The target is a cystatin domain-containing protein from Actinopteri, the ray-finned fishes.

Target sequence: MLLLFSGLCLCSIVSCQRYTSVPGSPYNISTDNKGVLKAVLHGAYSFNNQTNDAFLFKPSAIEKAERQLVKGFKYILEVDLSRTVCLKKRHKEADLANCKFQPDGLLQQTFHCDFEVWTMPWLRFMKTTYFVCSPSD

Starting nanobody, numbered sequentially along its chain: QVQLQESGGGLVQAGGSLRLSCAASGSVSSADTMGWYRQAPGKQREFVAISWEGLNLYAGSVKGRFTISRDNAKNTVYLQMNSLEPEDTAVYYCNVNKNGINYWGQGTQVTVSA

This is the structural model for those sequences.
């Protein structure tokens, strides 16, 4: 007898006996979900904290959002970050929502980023566990 | 509890522009999301743009051509659509998510002719 589904303790007669817990499979989640939006923003904070650009980058597009049940949730995100007019040394990450994007021209830059963001909401915990970004224009 | 009224749809030639508006009745705050989705015949409804606390996000297919803006004092969200293509033809739906509950407008038709 074979296990037909992952993400829960499922029926393979032999396999289920040895299983205690597994993460759920990732599934698509709507962009209107506040958990998604908070995770997107947290990913942008991580990018800004770990890169040397003079300006803050802000989310500008989202291509993909998935959520996975783990200890808490893991968000798997495909997001564009675009340079703003806000200098990092003059602005805190909380100011990011009010930052306007650079106009078309020499300072315009967008990165296409894959983020993984782990959260345990009951602990008020959120961490970007992985990101990779590449120039998209 | 929230009612949404879209306007601004219509027929336009490829390369043209339209501006959609959506007025919300009821209590909507900056902590609520307001956005736009669209559905072409025979397809699933797809995300277009969303606005939340100053964060404006787009589907990749419309980024650079569409601009969402939001007037919280008027409980109104706008979608400026430029450089329209025939593939943008769809019914456009306004959406508000308040406390995890989605509210939808009745939709406005946008048709882009070649």
């Amino acid at each position: 007898m074979l296990l037909l589904f992952s993400g829960l303790c499922l029926c393979s007669i032999v396999s289920c006996q040895r299983y205690t817990s597994v993460p759920g499979s990732p599934y698509n989640i709507s962009t209107d979900n506040k958990g998604v939006l908070k995770a997107v923003l947290h990913g942008a904070y991580s990018f800004n904290n770990q890169t040397n650009d003079a300006f803050l980058f802000k989310p500008s597009a989202i291509e993909k959002a998935e959520r996975q049940l783990v200890k808490g949730f893991k968000y798997i995100l495909e997001v564009d970050l675009s340079r703003t007019v806000c200098l990092k040394k003059r602005h805190k990450e909380a100011d990011l929502a009010n930052c306007k994007f650079q106009p078309d021209g020499l300072l315009q830059q967008t990165f296409h980023c894959d983020f993984e963001v782990w959260t345990m909401p009951w602990l008020r915990f959120m961490k970007t566990t992985y990101f990779v970004c590449s120039p998209s224009d | 509890q929230v009612q949404l009224q879209e306007s601004g749809g219509g027929l336009v030639q490829a390369g043209g522009s339209l501006r959609l508006s959506c007025a919300a009745s009821g209590s909507v705050s900056s902590a609520d999301t307001m956005g736009w989705y669209r559905q072409a015949p025979g397809k699933q409804r797809e995300f277009v743009a969303i606005s939340w606390e100053g964060l404006n996000l787009y589907a990749g297919s419309v980024k650079g051509r569409f601009t969402i803006s939001r007037d919280n004092a008027k409980n109104t969200v706008y979608l400026q659509m430029n450089s329209l293509e025939p593939e943008d033809t769809a019914v456009y739906y306004c959406n508000v998510n308040k406390n995890g509950i989605n509210y939808w407008g009745q939709g406005t038709q946008v048709t882009v002719s070649a």

Every structure and effect here is computed, with outcomes drawn from comparing predicted interfaces, and nothing has been measured.

Trial 1. Is D32Q/T33L/I50Y expected to raise or lower the nanobody's affinity?

Result: It is expected to lower it sharply. In the starting design, binder D32 and T33 in CDR1 lie by target K34, with D32 only grazing it, while I50 in CDR2 rests on target D32 and L37. The variant has no reliable pose. Leucine and tyrosine may overcrowd this patch, but no single mutation can be blamed. The starting design remains the parent sequence.

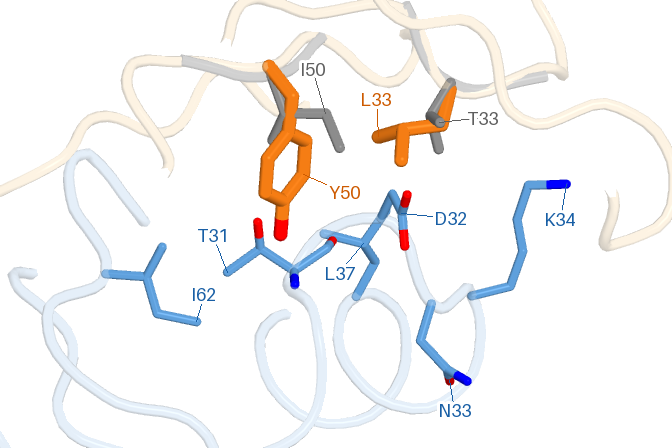
I50Y and T33L laid onto the earlier pose near target D32, K34 and L37, with old side chains gray, new ones orange and target residues blue. Only one of the repeated predictions is pictured each time, with dashes for its possible hydrogen bonds; the discussion ignores those that don't recur across predictions.

Trial 2. Going by the prediction, would I regret ordering E53G/A59K/N102K?

Result: No, predicted binding improves. In CDR3, binder N102 hydrogen-bonds to target D32, and lysine turns that into a salt bridge, pairing opposite charges. Binder N97 also gains hydrogen bonds to that aspartate and its backbone, and binder L55 picks up target L41. CDR2 positions 53 and 59 stay marginal, near target A97 and I62/E63 respectively. The salt bridge is a plausible contributor, though the mutations arrive together. All three enter the parent sequence.

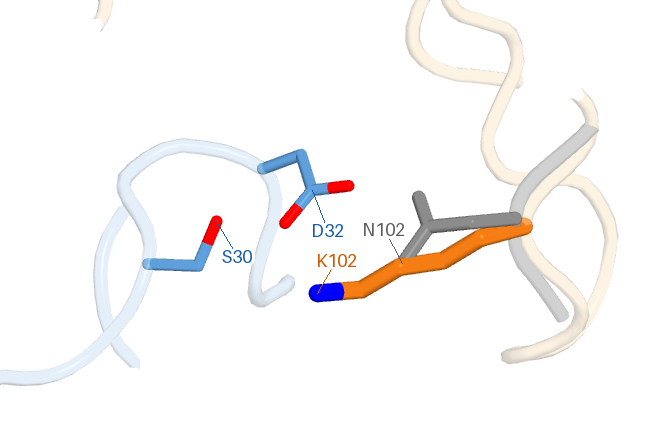
N102K beside target S30 and D32.

Trial 3. How does D32Y/N56W/N97H rate for predicted binding: helpful, harmful or neutral?

Result: Very harmful. No dependable pose emerges. In the parent sequence, binder D32 and N56 only brush the target, whereas binder N97 hydrogen-bonds to target D32. Replacing that small polar side chain with a ring is one suspect, but the two large aromatics could also be responsible. None is kept.

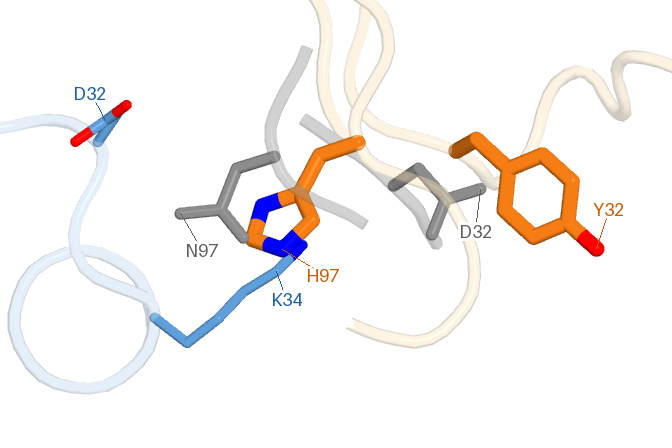
Binder N97H and D32Y near target D32 and K34.

Trial 4. Is K102N predicted to disrupt association with the target?

Result: Yes, severely. Neutral asparagine cannot form the lysine's salt bridge to target D32, and the model no longer settles on a pose. This lone reversal suggests that the positive charge matters in the parent sequence. The lost contact does not explain the size of the drop, since the starting design docks with N102. Lysine stays.

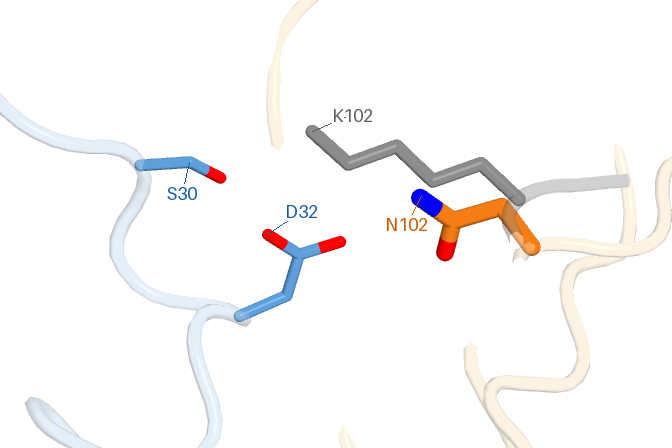
K102N next to target S30 and D32.

Trial 5. Should we expect I50F/N97H/K102R to strengthen or weaken binding?

Result: Expect it to weaken greatly. Binder R102 keeps the salt bridge to target D32 and adds a hydrogen bond to target S30. F50 spreads from target D32 onto T31 and L37, and framework Y37 also bonds to the aspartate. H97, however, loses the asparagine's hydrogen bonds and hardly reaches the target. That may outweigh the gains, although histidine is not tested alone. The parent sequence stands.

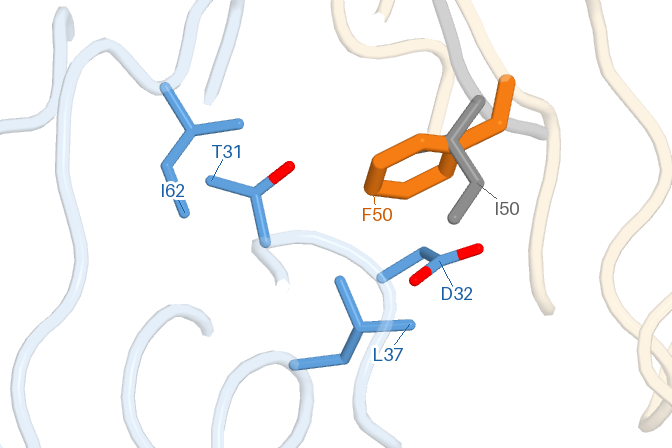
I50F among target T31, D32, L37 and I62.

Trial 6. Is N97Y an order I would regret, as far as modelled binding goes?

Result: Probably, as modelled binding gets much worse. Binder N97 sits against target D32 and bonds to both its side chain and its backbone, while tyrosine makes only glancing contact. The likely lesson is that a bulky ring cannot take the place of a compact amide here. Asparagine stays.

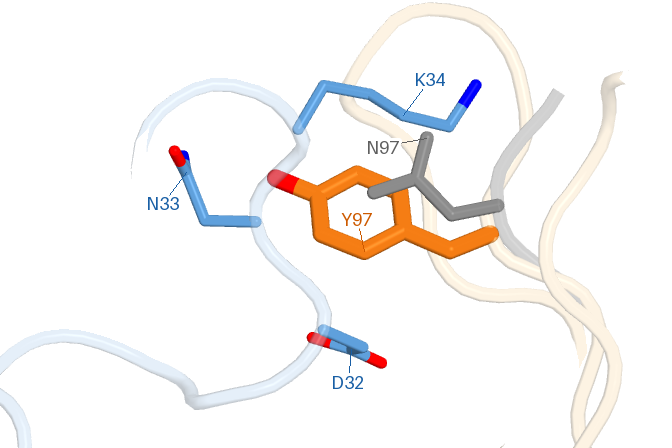
N97Y by target D32, N33 and K34.

Trial 7. What is the predicted verdict on T33V: helps, hurts or neutral?

Result: It helps. Binder T33 packs against target D32 in the parent sequence, and valine extends that contact to K34 and L37 in the adjoining helix. Valine has nearly the shape of threonine, with a methyl in place of the hydroxyl, which probably suits the leucine and the hydrocarbon stem of the lysine. V33 joins the parent sequence.

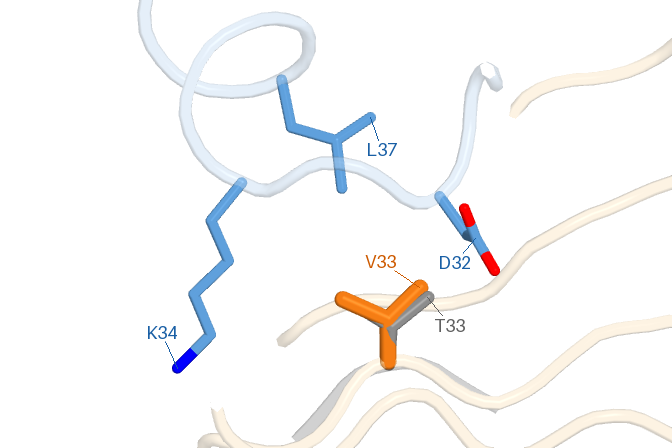
T33V against target D32, K34 and L37.

Trial 8. In the model, does N56R/L57F/Y58L disrupt association?

Result: Yes, strongly. In CDR2, binder L57 lies along the target strand from P59 to I62. Phenylalanine leaves S60 and A61 and reaches toward helix residues L37 and V40. Binder G54 loses its backbone hydrogen bond to target K58, and framework F47 loses target I62. L58 preserves the backbone pairing with target S60 and I62, and position 56 stays peripheral. The ring may unsettle the fit along the strand, but this trial cannot separate the three mutations, and all are dropped.

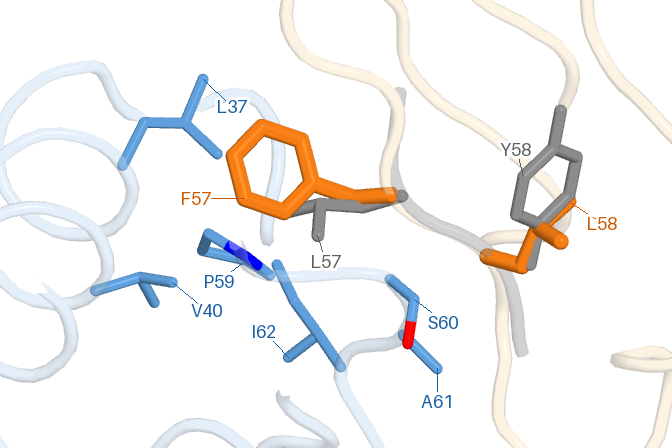
L57F and Y58L near target L37, V40 and P59 to I62.

Trial 9. Is I101V expected to enhance or reduce affinity?

Result: Neither is expected. This CDR3 position makes no lasting contact with the target as isoleucine or as valine, so trimming one carbon presumably leaves the interface alone. The parent sequence keeps I101.

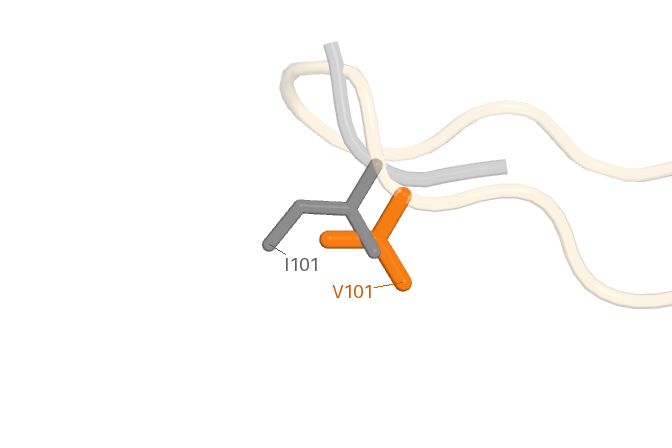
I101V, with no target residue close enough to draw.

Trial 10. Would the binding prediction make me regret ordering N97K?

Result: Probably, since predicted binding gets worse. Lysine still packs against target D32 and forms a salt bridge with it, but gives up the asparagine's hydrogen bonds. Binder K102 already pairs with that aspartate, so a second long, positive side chain may add little and fit less neatly. N97 is retained.

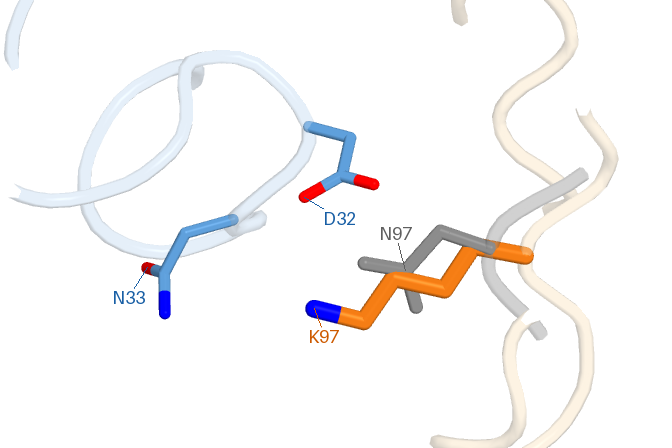
N97K beside target D32 and N33.

Trial 11. Does D32E/V33G/Y58F help, hurt or leave predicted binding alone?

Result: It hurts badly. The variant cannot be placed on the target with confidence. Glycine removes the side chain with which binder V33 covers target D32, K34 and L37, making it the natural suspect. Binder D32 only skims the target and Y58 bonds through its backbone, but their mutations cannot be cleared. None is carried forward.

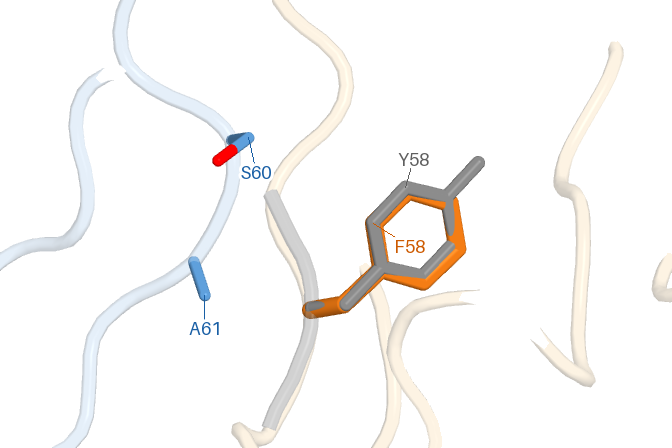
Y58F laid onto the earlier pose beside target S60 and A61.

Trial 12. Does L57F on its own disrupt the modelled association?

Result: Yes, heavily. The ring again trades target S60 and A61 for L37 and V40. Although binder L55 gains target A97, two backbone hydrogen bonds disappear, from binder G54 to target K58 and from binder Y58 to target S60. Phenylalanine alone is therefore enough for a large loss, apparently because its bulk disturbs how CDR2 lies against the strand. Leucine stays.

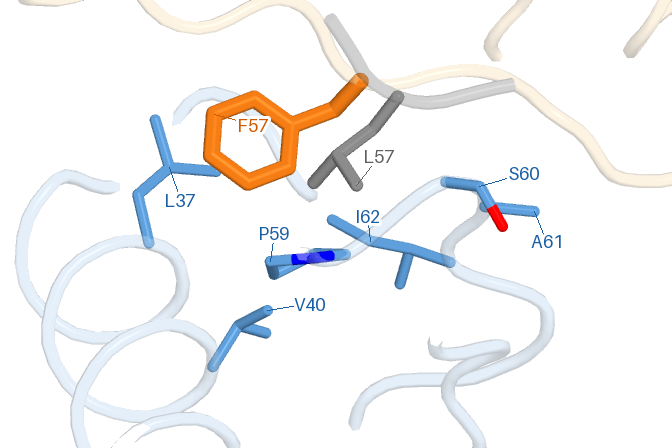
L57F between target L37 and V40 and the P59 to I62 strand.

Trial 13. Is G54I expected to raise or lower affinity?

Result: It is expected to do neither. Binder G54 in CDR2 offers a backbone hydrogen bond to target K58, while isoleucine instead makes nonpolar contact with target L41, L96 and A97. Binder L55 gains target L37, but hydrogen bonds are lost from binder K63 to target S60 and from binder N97 to the backbone of target D32. Gains and losses seem to cancel, and the parent sequence keeps glycine.

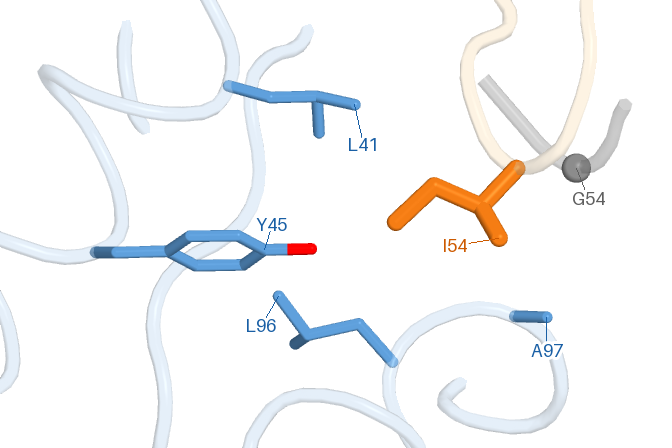
G54I near target L41, Y45, L96 and A97.

Trial 14. On predicted binding, would I be sorry to have ordered V33S?

Result: Probably, because predicted binding falls steeply. Binder V33 nestles against target D32, K34 and L37, whereas serine yields no trustworthy pose. Valine outperforms threonine here, and the smaller, polar serine does far worse than valine, which suggests a site that rewards branched, nonpolar bulk. V33 remains.

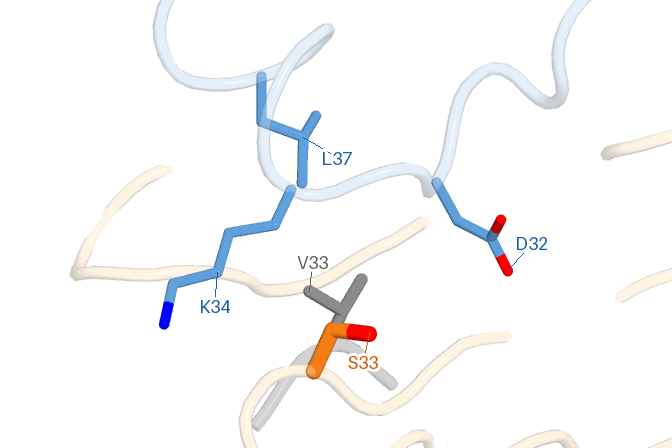
V33S by target D32, K34 and L37.

Trial 15. How would you rate L57I/K59A/K102N for modelled binding: helps, hurts or neutral?

Result: It hurts a great deal. No convincing pose is found. By now the parent sequence shows two relevant salt bridges, binder K59 to target E63 and binder K102 to target D32, and these mutations remove both while reshaping position 57. K102N alone loses the pose in trial 4, so we learn little about the other two mutations. All are discarded.

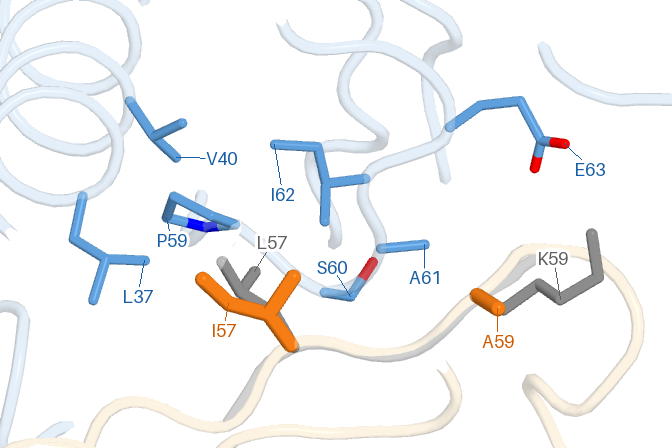
L57I and K59A laid onto the earlier pose near target L37, V40 and P59 to E63.

Trial 16. Is G100D computed to disrupt association with the target?

Result: No, the computed association improves. Neither glycine nor aspartate at this CDR3 position holds a steady contact with the target. Elsewhere, binder W52 gains packing on target L41, and binder N97 loses its hydrogen bond to the side chain of target D32. These contacts do not really explain the gain, though an effect on loop shape is possible. D100 enters the parent sequence.

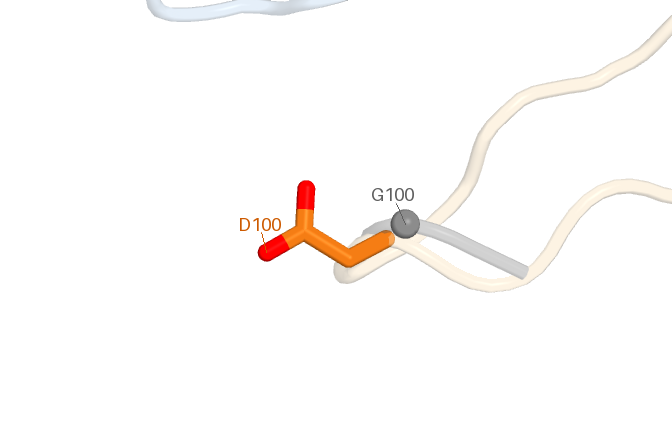
G100D, with no target residue near enough to show.

Trial 17. Should I50A/L55T/L57F be expected to enhance or reduce affinity?

Result: It is expected to reduce it greatly. Alanine gives up binder I50's contact with target L37, and threonine loses most of binder L55's packing on target L41, K58 and P59. F57 again shifts toward the helix, and the bond from binder G54 to target K58 goes. New contacts from binder Y37 and W52 do not compensate. L57F is damaging alone, so the cost of the two smaller side chains is uncertain. The parent sequence is unchanged.

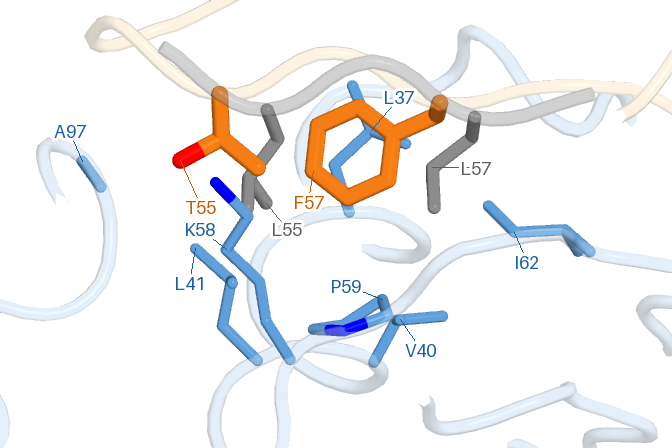
L57F and L55T among target L37, V40, L41, K58, P59, I62 and A97.

The best design overall comes from trial 16 and carries T33V/E53G/A59K/G100D/N102K. It has a confidently modelled interface and is predicted to bind far better than the starting nanobody.

Final sequence: QVQLQESGGGLVQAGGSLRLSCAASGSVSSADVMGWYRQAPGKQREFVAISWGGLNLYKGSVKGRFTISRDNAKNTVYLQMNSLEPEDTAVYYCNVNKNDIKYWGQGTQVTVSA

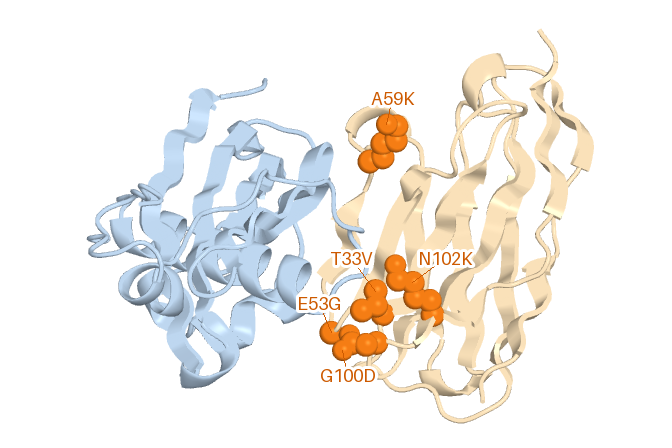
The whole final complex, with the target pale blue, the binder pale orange and side chains that differ from the start as orange spheres.

So what does this target want from a binder? At target D32, the predictions favor a positive partner at binder position 102, where lysine serves, and a compact asparagine at 97. Against the target helix from K34 to L41, they favor valine at binder 33, with the nonpolar I50, W52 and L55 retained alongside it.

Along the target strand from K58 to E63, they favor leucine at binder 57 and intact backbone pairing through Y58. The framework supports both areas, with binder Y37 bonding to target S30 and T31, F47 packing on target T31 and I62, and K63 forming a salt bridge with target D80.

The predictions also favor aspartate at binder 100, for unclear reasons, and tolerate isoleucine at 54 and valine at 101. They argue against serine at 33, phenylalanine at 57, tyrosine or lysine at 97, and a return to asparagine at 102. Be wary of a larger side chain that wins new contacts by disturbing those already in place.